Q: How does a binder hold a site where greasy helical side chains sit beside a mix of acids and bases? The target is a DUF1330 domain-containing protein from Actinomycetes, and the binder is a nanobody.

Target sequence: MAITLCVLLWAAEGEGETLGAYESDVLTLVPAHGGRVLQRVTNVAHTDDAAHGGVQPTEVQIIEMPDEDALAAYIADPARAGRLDVRERAVARTEILRVRPVD

Starting nanobody: QVQLVESGGGMVQPGGSLRLSCAASGFFLMLYAMSWVRRAPGKGPEWVSYITPGSRRIDYADSVKGRFTISRDNAKNTLYLQMNSLKPEDTALYYCARNRNKTDPRAFDIWGQGTQVTVSS

Predicted starting complex, target first:
Amino acid sequence: MAITLCVLLWAAEGEGETLGAYESDVLTLVPAHGGRVLQRVTNVAHTDDAAHGGVQPTEVQIIEMPDEDALAAYIADPARAGRLDVRERAVARTEILRVRPVD
Amino acid sequence: QVQLVESGGGMVQPGGSLRLSCAASGFFLMLYAMSWVRRAPGKGPEWVSYITPGSRRIDYADSVKGRFTISRDNAKNTLYLQMNSLKPEDTALYYCARNRNKTDPRAFDIWGQGTQVTVSS
Repeated sequence: MAITLCVLLWAAEGEGETLGAYESDVLTLVPAHGGRVLQRVTNVAHTDDAAHGGVQPTEVQIIEMPDEDALAAYIADPARAGRLDVRERAVARTEILRVRPVD
Repeated sequence: QVQLVESGGGMVQPGGSLRLSCAASGFFLMLYAMSWVRRAPGKGPEWVSYITPGSRRIDYADSVKGRFTISRDNAKNTLYLQMNSLKPEDTALYYCARNRNKTDPRAFDIWGQGTQVTVSS
């Protein structure tokens, strides 16, 4: 029923802080759509001048959503449309994996 | 799973117009930069146009600038290419493609099967 996502994000060159601030903003929308942020981590091997989209991600998030409709609603949230300019500046690359815990 | 499906191609006279659509499924278009790429008979892929997720940056190949307009509707998960003043040289199979990242408009990770555009007198 619930779906788990692994979100990999690469900051644009020099935009690591912008990516972090942007993600802090949009992740506040996750609970509004019935989800939760299980883990949010930043890559300690990277700085703001780290690789642009080619090597290692800047940030990784594990997010749980109740179903695919909730995920779609989170992605389509109008508050994201108001922040697309910031995203366009800060995020060079996105990868989203559907994952499950290994027990 | 992840899929891009192009439509709207066909035969048209020189000077005519066509509007291509690209429906995305299995991923959210608003998270990605997108491109149109074409392949003329006997040639390799030629990049045509590029659009960022928020439509703040749009680029065209010189050969189509002023005649083609790329656009996107993120709510419908669809990419568009309006093609005006078509020339025989525009005859090609047109693909929409998902850009891997925004810094290289020629780096693609997903392609559609294409839609044929034929411009002939």

A: In the starting model, CDR1 meets the target's Leu71, Ala72, Ile75 and Arg87, CDR2 faces its helical Asp85 and Glu88, and CDR3 reaches its strand at Ala92 and Arg93. Numbering is sequential along each chain, with no antibody scheme. The structures are computed, so every effect on binding is a prediction rather than a measurement.

Q: What does Thr52→Lys do in CDR2?

A: The threonine lies against the target's Glu88 and hydrogen-bonds to it. With lysine, the design is far less likely to bind, by the model. It has no reliable placement on the target, so its contacts are unknown. Lysine may simply be too long here, despite its complementary charge.

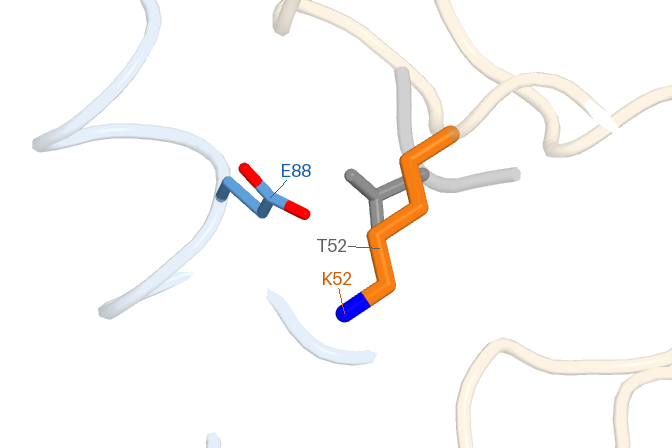
Thr52→Lys beside target Glu88, with the old side chain gray, the new one orange and target residues blue. Only one of the repeated predictions is pictured each time, with dashes for its possible hydrogen bonds; the discussion ignores those that don't recur across predictions.

Q: And Gly54→Tyr, in the same loop?

A: Glycine makes a backbone hydrogen bond to the target's Glu88. Predicted binding is about the same, so the start remains the running best. Tyrosine keeps that bond and contacts target Leu84, Arg87 and Glu88, but the binder's Leu31 leaves Arg87 for target Ile75 and Ile96. Gains and losses may cancel.

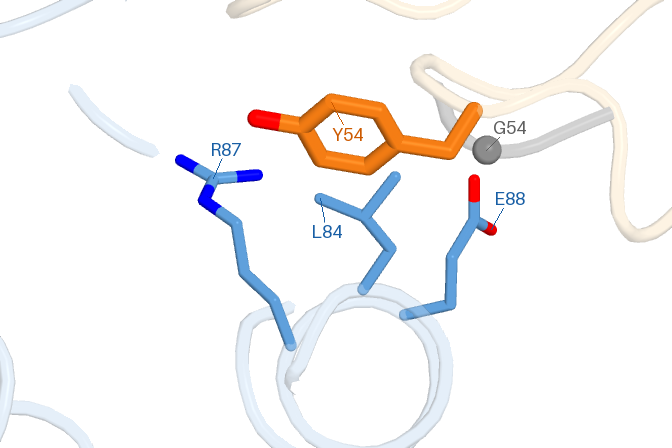
Gly54→Tyr with target Leu84, Arg87 and Glu88.

Q: What about exchanging one base for another, Arg57→Lys?

A: This arginine only grazes the target's Glu88. The modelled interaction is essentially unchanged, and the substitution is set aside. Lysine is just as peripheral, which probably explains the result, although the binder's Arg56 loses its salt bridge to target Asp85.

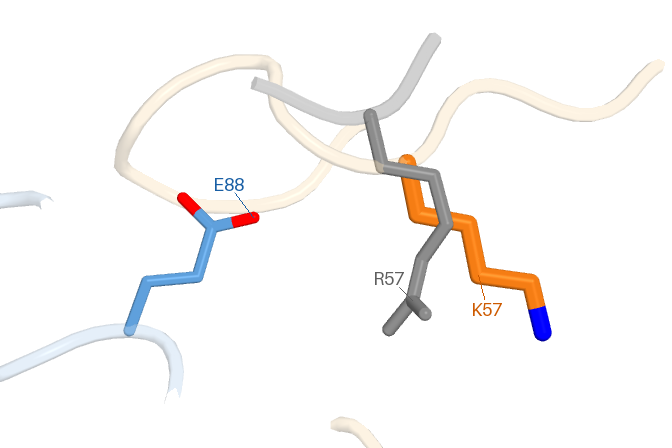
Arg57→Lys near target Glu88.

Q: Over in CDR3, how does Thr103→Asp fare?

A: The threonine has no consistent contact with the target. This design is predicted to bind much more tightly and becomes the running best. Aspartate itself only brushes target Ala12 and Ala92. Nearby, binder Asn101 gains contact with Ala92, and binder Lys102 settles against target Glu88 while losing a hydrogen bond to the target's Arg89 backbone. The acid may favor a useful shape in this basic loop, but its direct contacts do not explain so large a gain.

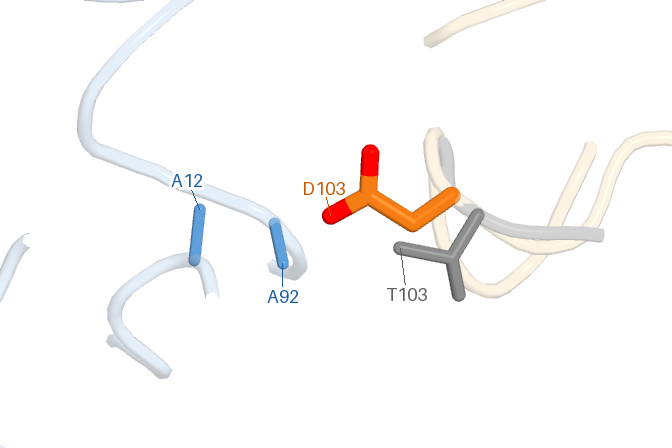
Thr103→Asp with target Ala12 and Ala92.

Q: With Asp103 carried forward, what comes of Pro53→Ala?

A: The proline rests against the target's Glu88. The design is predicted to bind about as well as the running best, and proline stays. Alanine makes only glancing contact with target Leu84 and Glu88, suggesting that the ring contributes little.

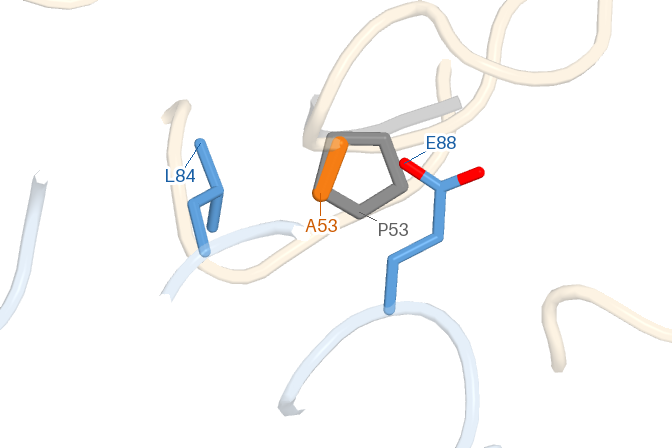
Pro53→Ala with target Leu84 and Glu88.

Q: What happens with Thr52→Ile?

A: Threonine offers the target's Glu88 both close contact and a hydrogen bond. Predicted binding is far weaker with isoleucine. It still touches Glu88 but cannot make the bond, and binder Arg56 loses contact with that glutamate. Putting hydrocarbon in place of a hydroxyl beside a carboxylate is probably costly.

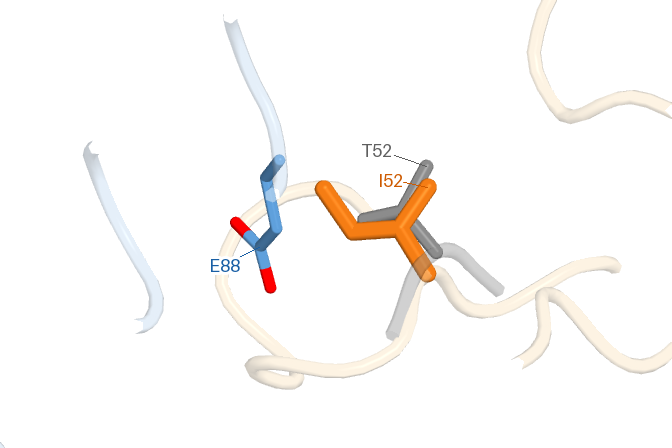
Thr52→Ile beside target Glu88.

Q: And Asn101→Leu in CDR3?

A: In the running best, the asparagine lies against target Ala92. The modelled interaction gets much weaker. Leucine contacts target Arg93 instead, and binder Lys102 picks up target Val91. A hydrophobic side chain may sit poorly in this polar stretch and shift the loop.

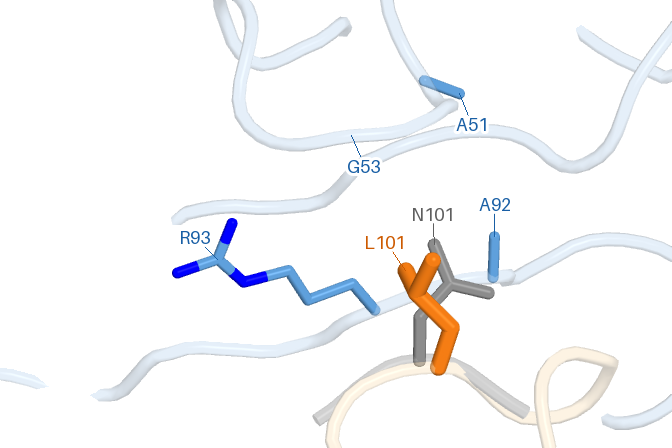
Asn101→Leu with target Ala51, Gly53, Ala92 and Arg93.

Q: What about Asn101→Asp?

A: The starting point is again asparagine against target Ala92. This substitution is expected to make little difference and is not kept. Aspartate preserves that contact, touches the target's His52 and hydrogen-bonds to the target's Gly53 backbone, while binder Tyr32 bonds to the backbone of target Thr94. Retaining asparagine's size and polarity seems to matter more than adding contacts.

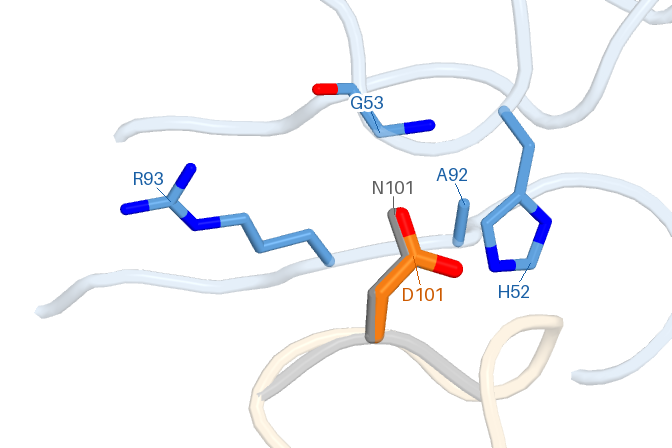
Asn101→Asp with target His52, Gly53, Ala92 and Arg93.

Q: How does Arg57→Lys behave now that the binder carries Asp103?

A: The arginine still only skims target Glu88. Predicted binding again stays level, and arginine remains. Lysine makes the same faint contact, consistent with a position at the rim of the interface.

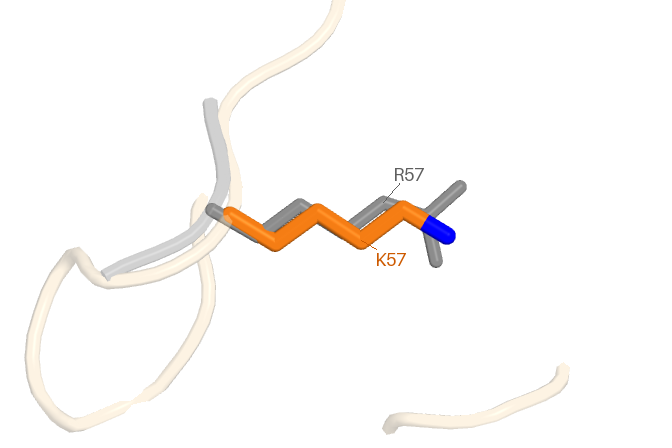
Arg57→Lys, with no target residue close enough to be drawn.

Q: What does Arg100→Asn do?

A: Binder Arg100 lies against target Arg93, putting two positive charges close together. With asparagine, the design is predicted to bind much more weakly. The shorter side chain scarcely reaches target Ala92 and Arg93, and binder Leu31 no longer rests against target Arg87. Arginine's long contact surface may be worth more than the repulsion costs, so neighboring like charges are not automatically a flaw.

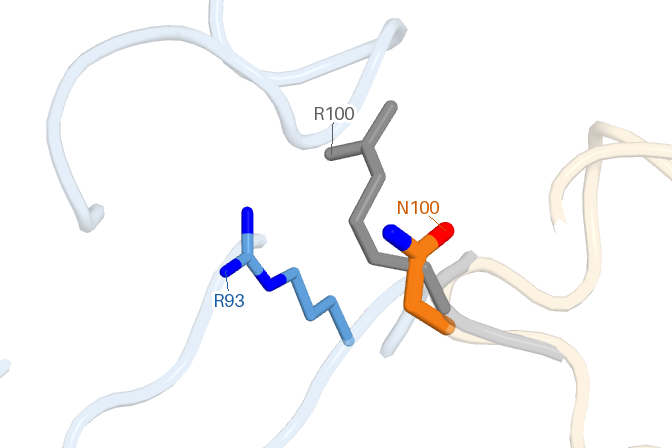
Arg100→Asn beside target Arg93.

Q: In CDR1, what is the effect of Phe28→Arg?

A: The ring covers the target's helical Leu71, Ala72 and Ile75. By the model, the arginine design is far less likely to bind. No dependable bound arrangement emerges, plausibly because a flexible, charged side chain cannot replace an aromatic ring on a hydrophobic patch.

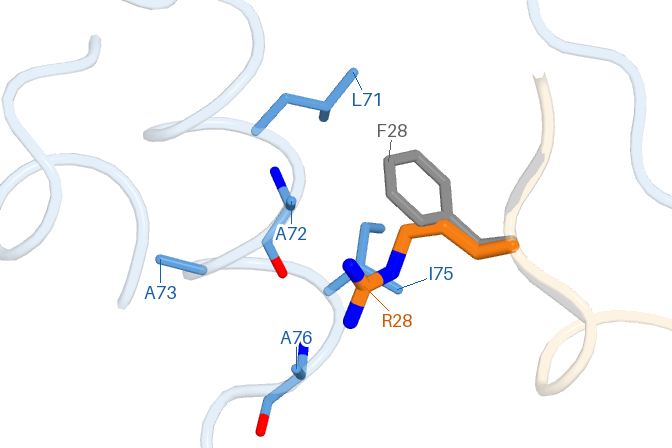
Phe28→Arg laid onto the earlier design's pose, with target Leu71, Ala72, Ala73, Ile75 and Ala76.

Q: How about Thr52→His?

A: The threonine, as before, touches and hydrogen-bonds to target Glu88. Histidine is expected to hurt greatly. It keeps both interactions, and binder Tyr32 gains a bond to the target's Thr94 backbone, but binder Gly54 loses its backbone bond to Glu88. Taken with lysine and isoleucine, this suggests that the position needs small size as well as a hydrogen-bonding group.

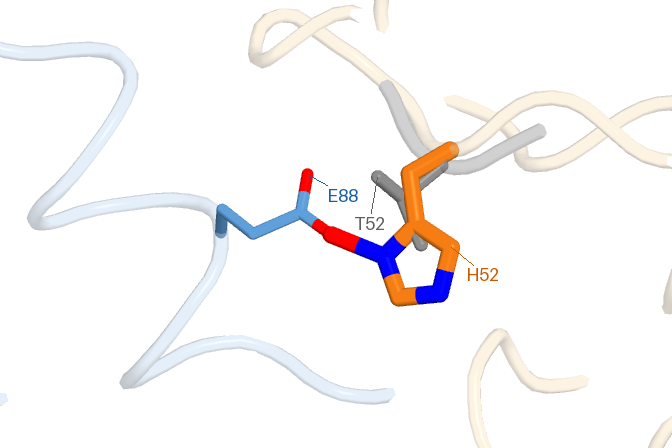
Thr52→His beside target Glu88.

Q: What follows from Asp103→Tyr?

A: The aspartate is in only faint contact with target Ala12 and Ala92. Predicted binding is weaker, so it stays. Tyrosine lies against Ala92 and hydrogen-bonds to the target's Glu13 backbone, but binder Asn101 loses its contact with Ala92, and binder Lys102 its packing against target Glu88. Both contacts arrive with Asp103, which supports the idea that it acts through its neighbors.

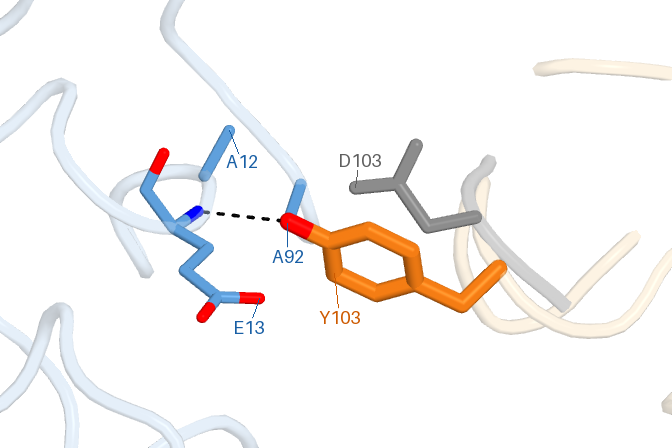
Asp103→Tyr with target Ala12, Glu13 and Ala92.

Q: And Met30→Ile in CDR1?

A: Methionine touches the target's Ile75. The modelled interaction gets stronger, making this design the running best. Isoleucine contacts target Leu84 instead, exchanging one hydrophobic partner for another. Its branched, less flexible side chain may fit there at a smaller cost in lost motion.

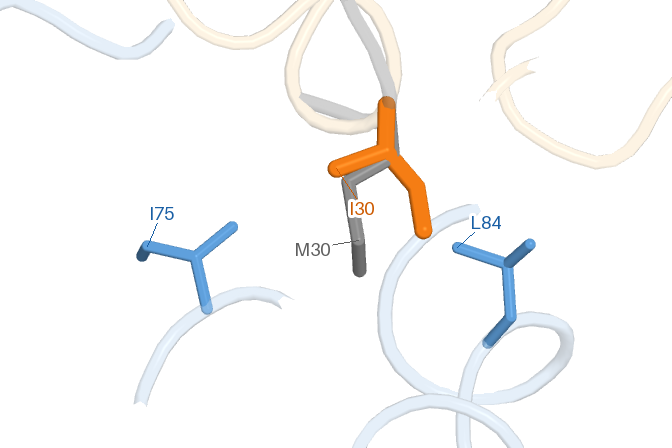
Met30→Ile with target Ile75 and Leu84.

Q: On the binder with Ile30 and Asp103, what does Arg56→Leu do?

A: The arginine lies along target Asp85 and Glu88 and forms a salt bridge with Asp85. Predicted binding hardly moves, and leucine is not adopted. It touches both acids without the bridge, while binder Tyr32 loses contact with target Thr94. The bridge may add little, as is common where water competes for the charges.

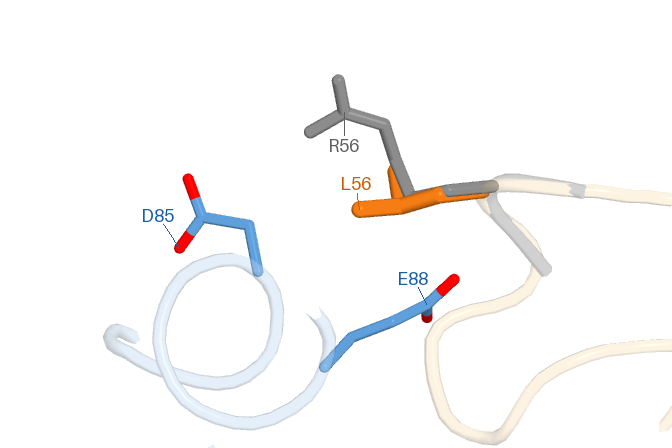
Arg56→Leu with target Asp85 and Glu88.

Q: What about Gly54→Ala?

A: Glycine's contact is its backbone hydrogen bond to target Glu88. The alanine design is predicted to bind more tightly and becomes the running best. The bond survives, and the new methyl group meets target Leu84 and Glu88. It probably fills a small space without the rearrangement that accompanies tyrosine.

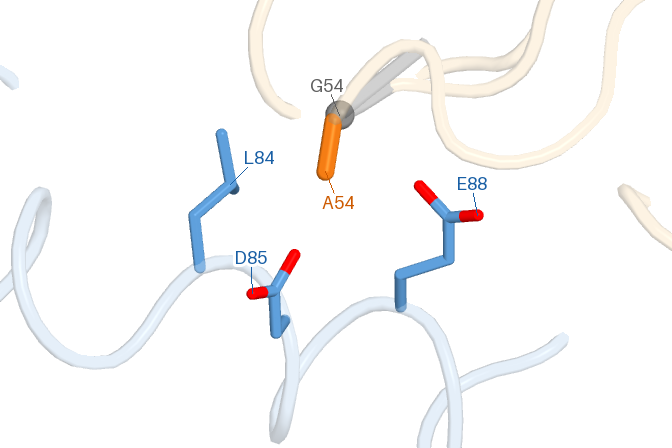
Gly54→Ala with target Leu84, Asp85 and Glu88.

Q: With Ala54 also in place, how does Leu31→Asp fare?

A: Leucine rests against target Arg87 and makes a backbone hydrogen bond to it. The substitution is expected to hurt. Aspartate forms a salt bridge with Arg87 but gives up both earlier interactions. The charge pair apparently fails to repay those losses and the cost of stripping water from a carboxylate.

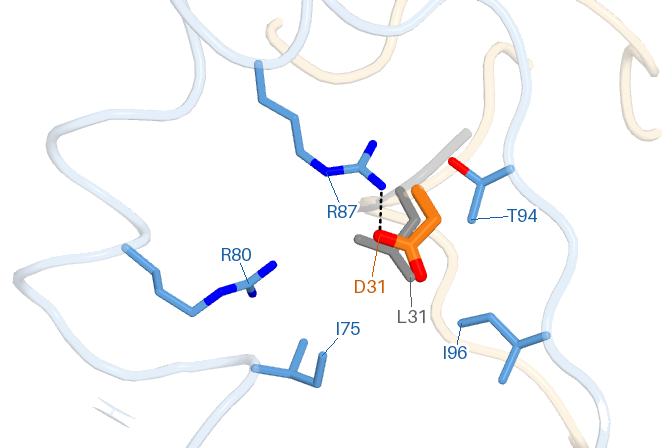
Leu31→Asp with target Ile75, Arg80, Arg87, Thr94 and Ile96.

Q: What happens with Lys102→Tyr?

A: The lysine contacts target Glu88 and Ala92, hydrogen-bonds to the Glu88 backbone, and pairs its own backbone with that of Ala92. With tyrosine, predicted binding is far weaker. The ring touches both residues and target Val91, and the backbone pairing holds, but the bond to Glu88 is gone. Binder Asn101 also shifts from target Ala92 to Arg93, and binder Tyr32 leaves target Thr94. Lysine's amine likely suits a carbonyl near the helix end in a way tyrosine cannot match.

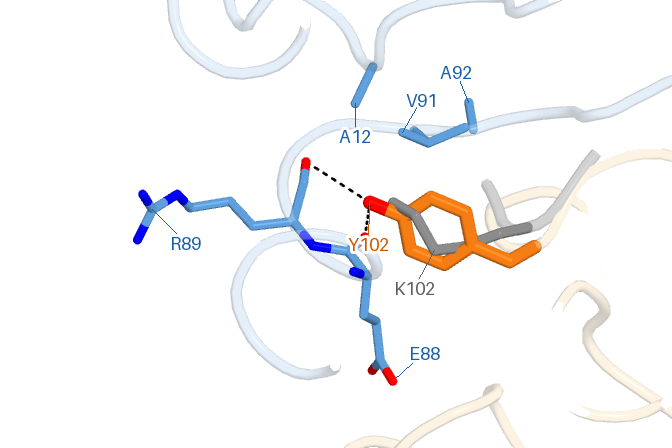
Lys102→Tyr with target Ala12, Glu88, Arg89, Val91 and Ala92.

Q: And Arg56→Ile?

A: Here the arginine forms a salt bridge with target Asp85 and touches Glu88. The modelled interaction is about as strong with isoleucine, so the running best stands. Like leucine, it contacts both acids, again suggesting that the charge is dispensable.

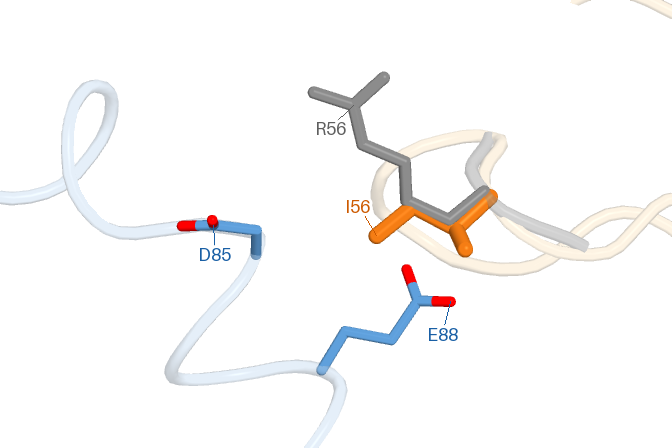
Arg56→Ile with target Asp85 and Glu88.

Q: Which design comes out best overall?

A: The one carrying Met30→Ile, Gly54→Ala and Thr103→Asp. It is predicted to bind far more tightly than the start, and its interface is modelled with confidence.

Final nanobody: QVQLVESGGGMVQPGGSLRLSCAASGFFLILYAMSWVRRAPGKGPEWVSYITPASRRIDYADSVKGRFTISRDNAKNTLYLQMNSLKPEDTALYYCARNRNKDDPRAFDIWGQGTQVTVSS

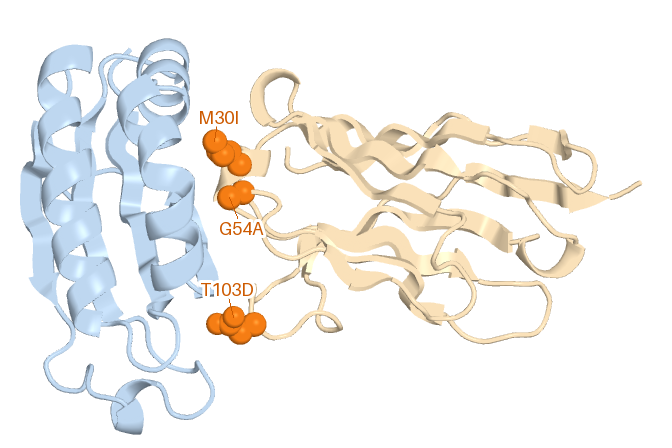
The whole final complex, with the target pale blue, the binder pale orange and the side chains that differ from the start as orange spheres.

Q: So what does this target want from a binder?

A: In CDR1, the predictions favor hydrophobic side chains: Phe28 on the target's Leu71, Ala72 and Ile75, Ile30 on its Leu84, and Leu31 along its Arg87. In CDR2, they favor a close fit around target Glu88, with the small, hydroxyl-bearing Thr52 and the methyl of Ala54. In CDR3, they favor Arg100 against target Arg93, a compact polar residue at 101, Lys102 bonded to the target's backbone at Glu88 and Ala92, and aspartate at 103. Binder positions 53, 56 and 57 tolerate the substitutions tried.

The predictions argue against charge at binder positions 28 and 31, larger residues at 52, shortening Arg100 to asparagine, leucine at 101, and tyrosine at 102 or 103. Although the site is rich in charges, they reward close fit and well-placed hydrogen bonds more consistently than the pairing of opposite charges.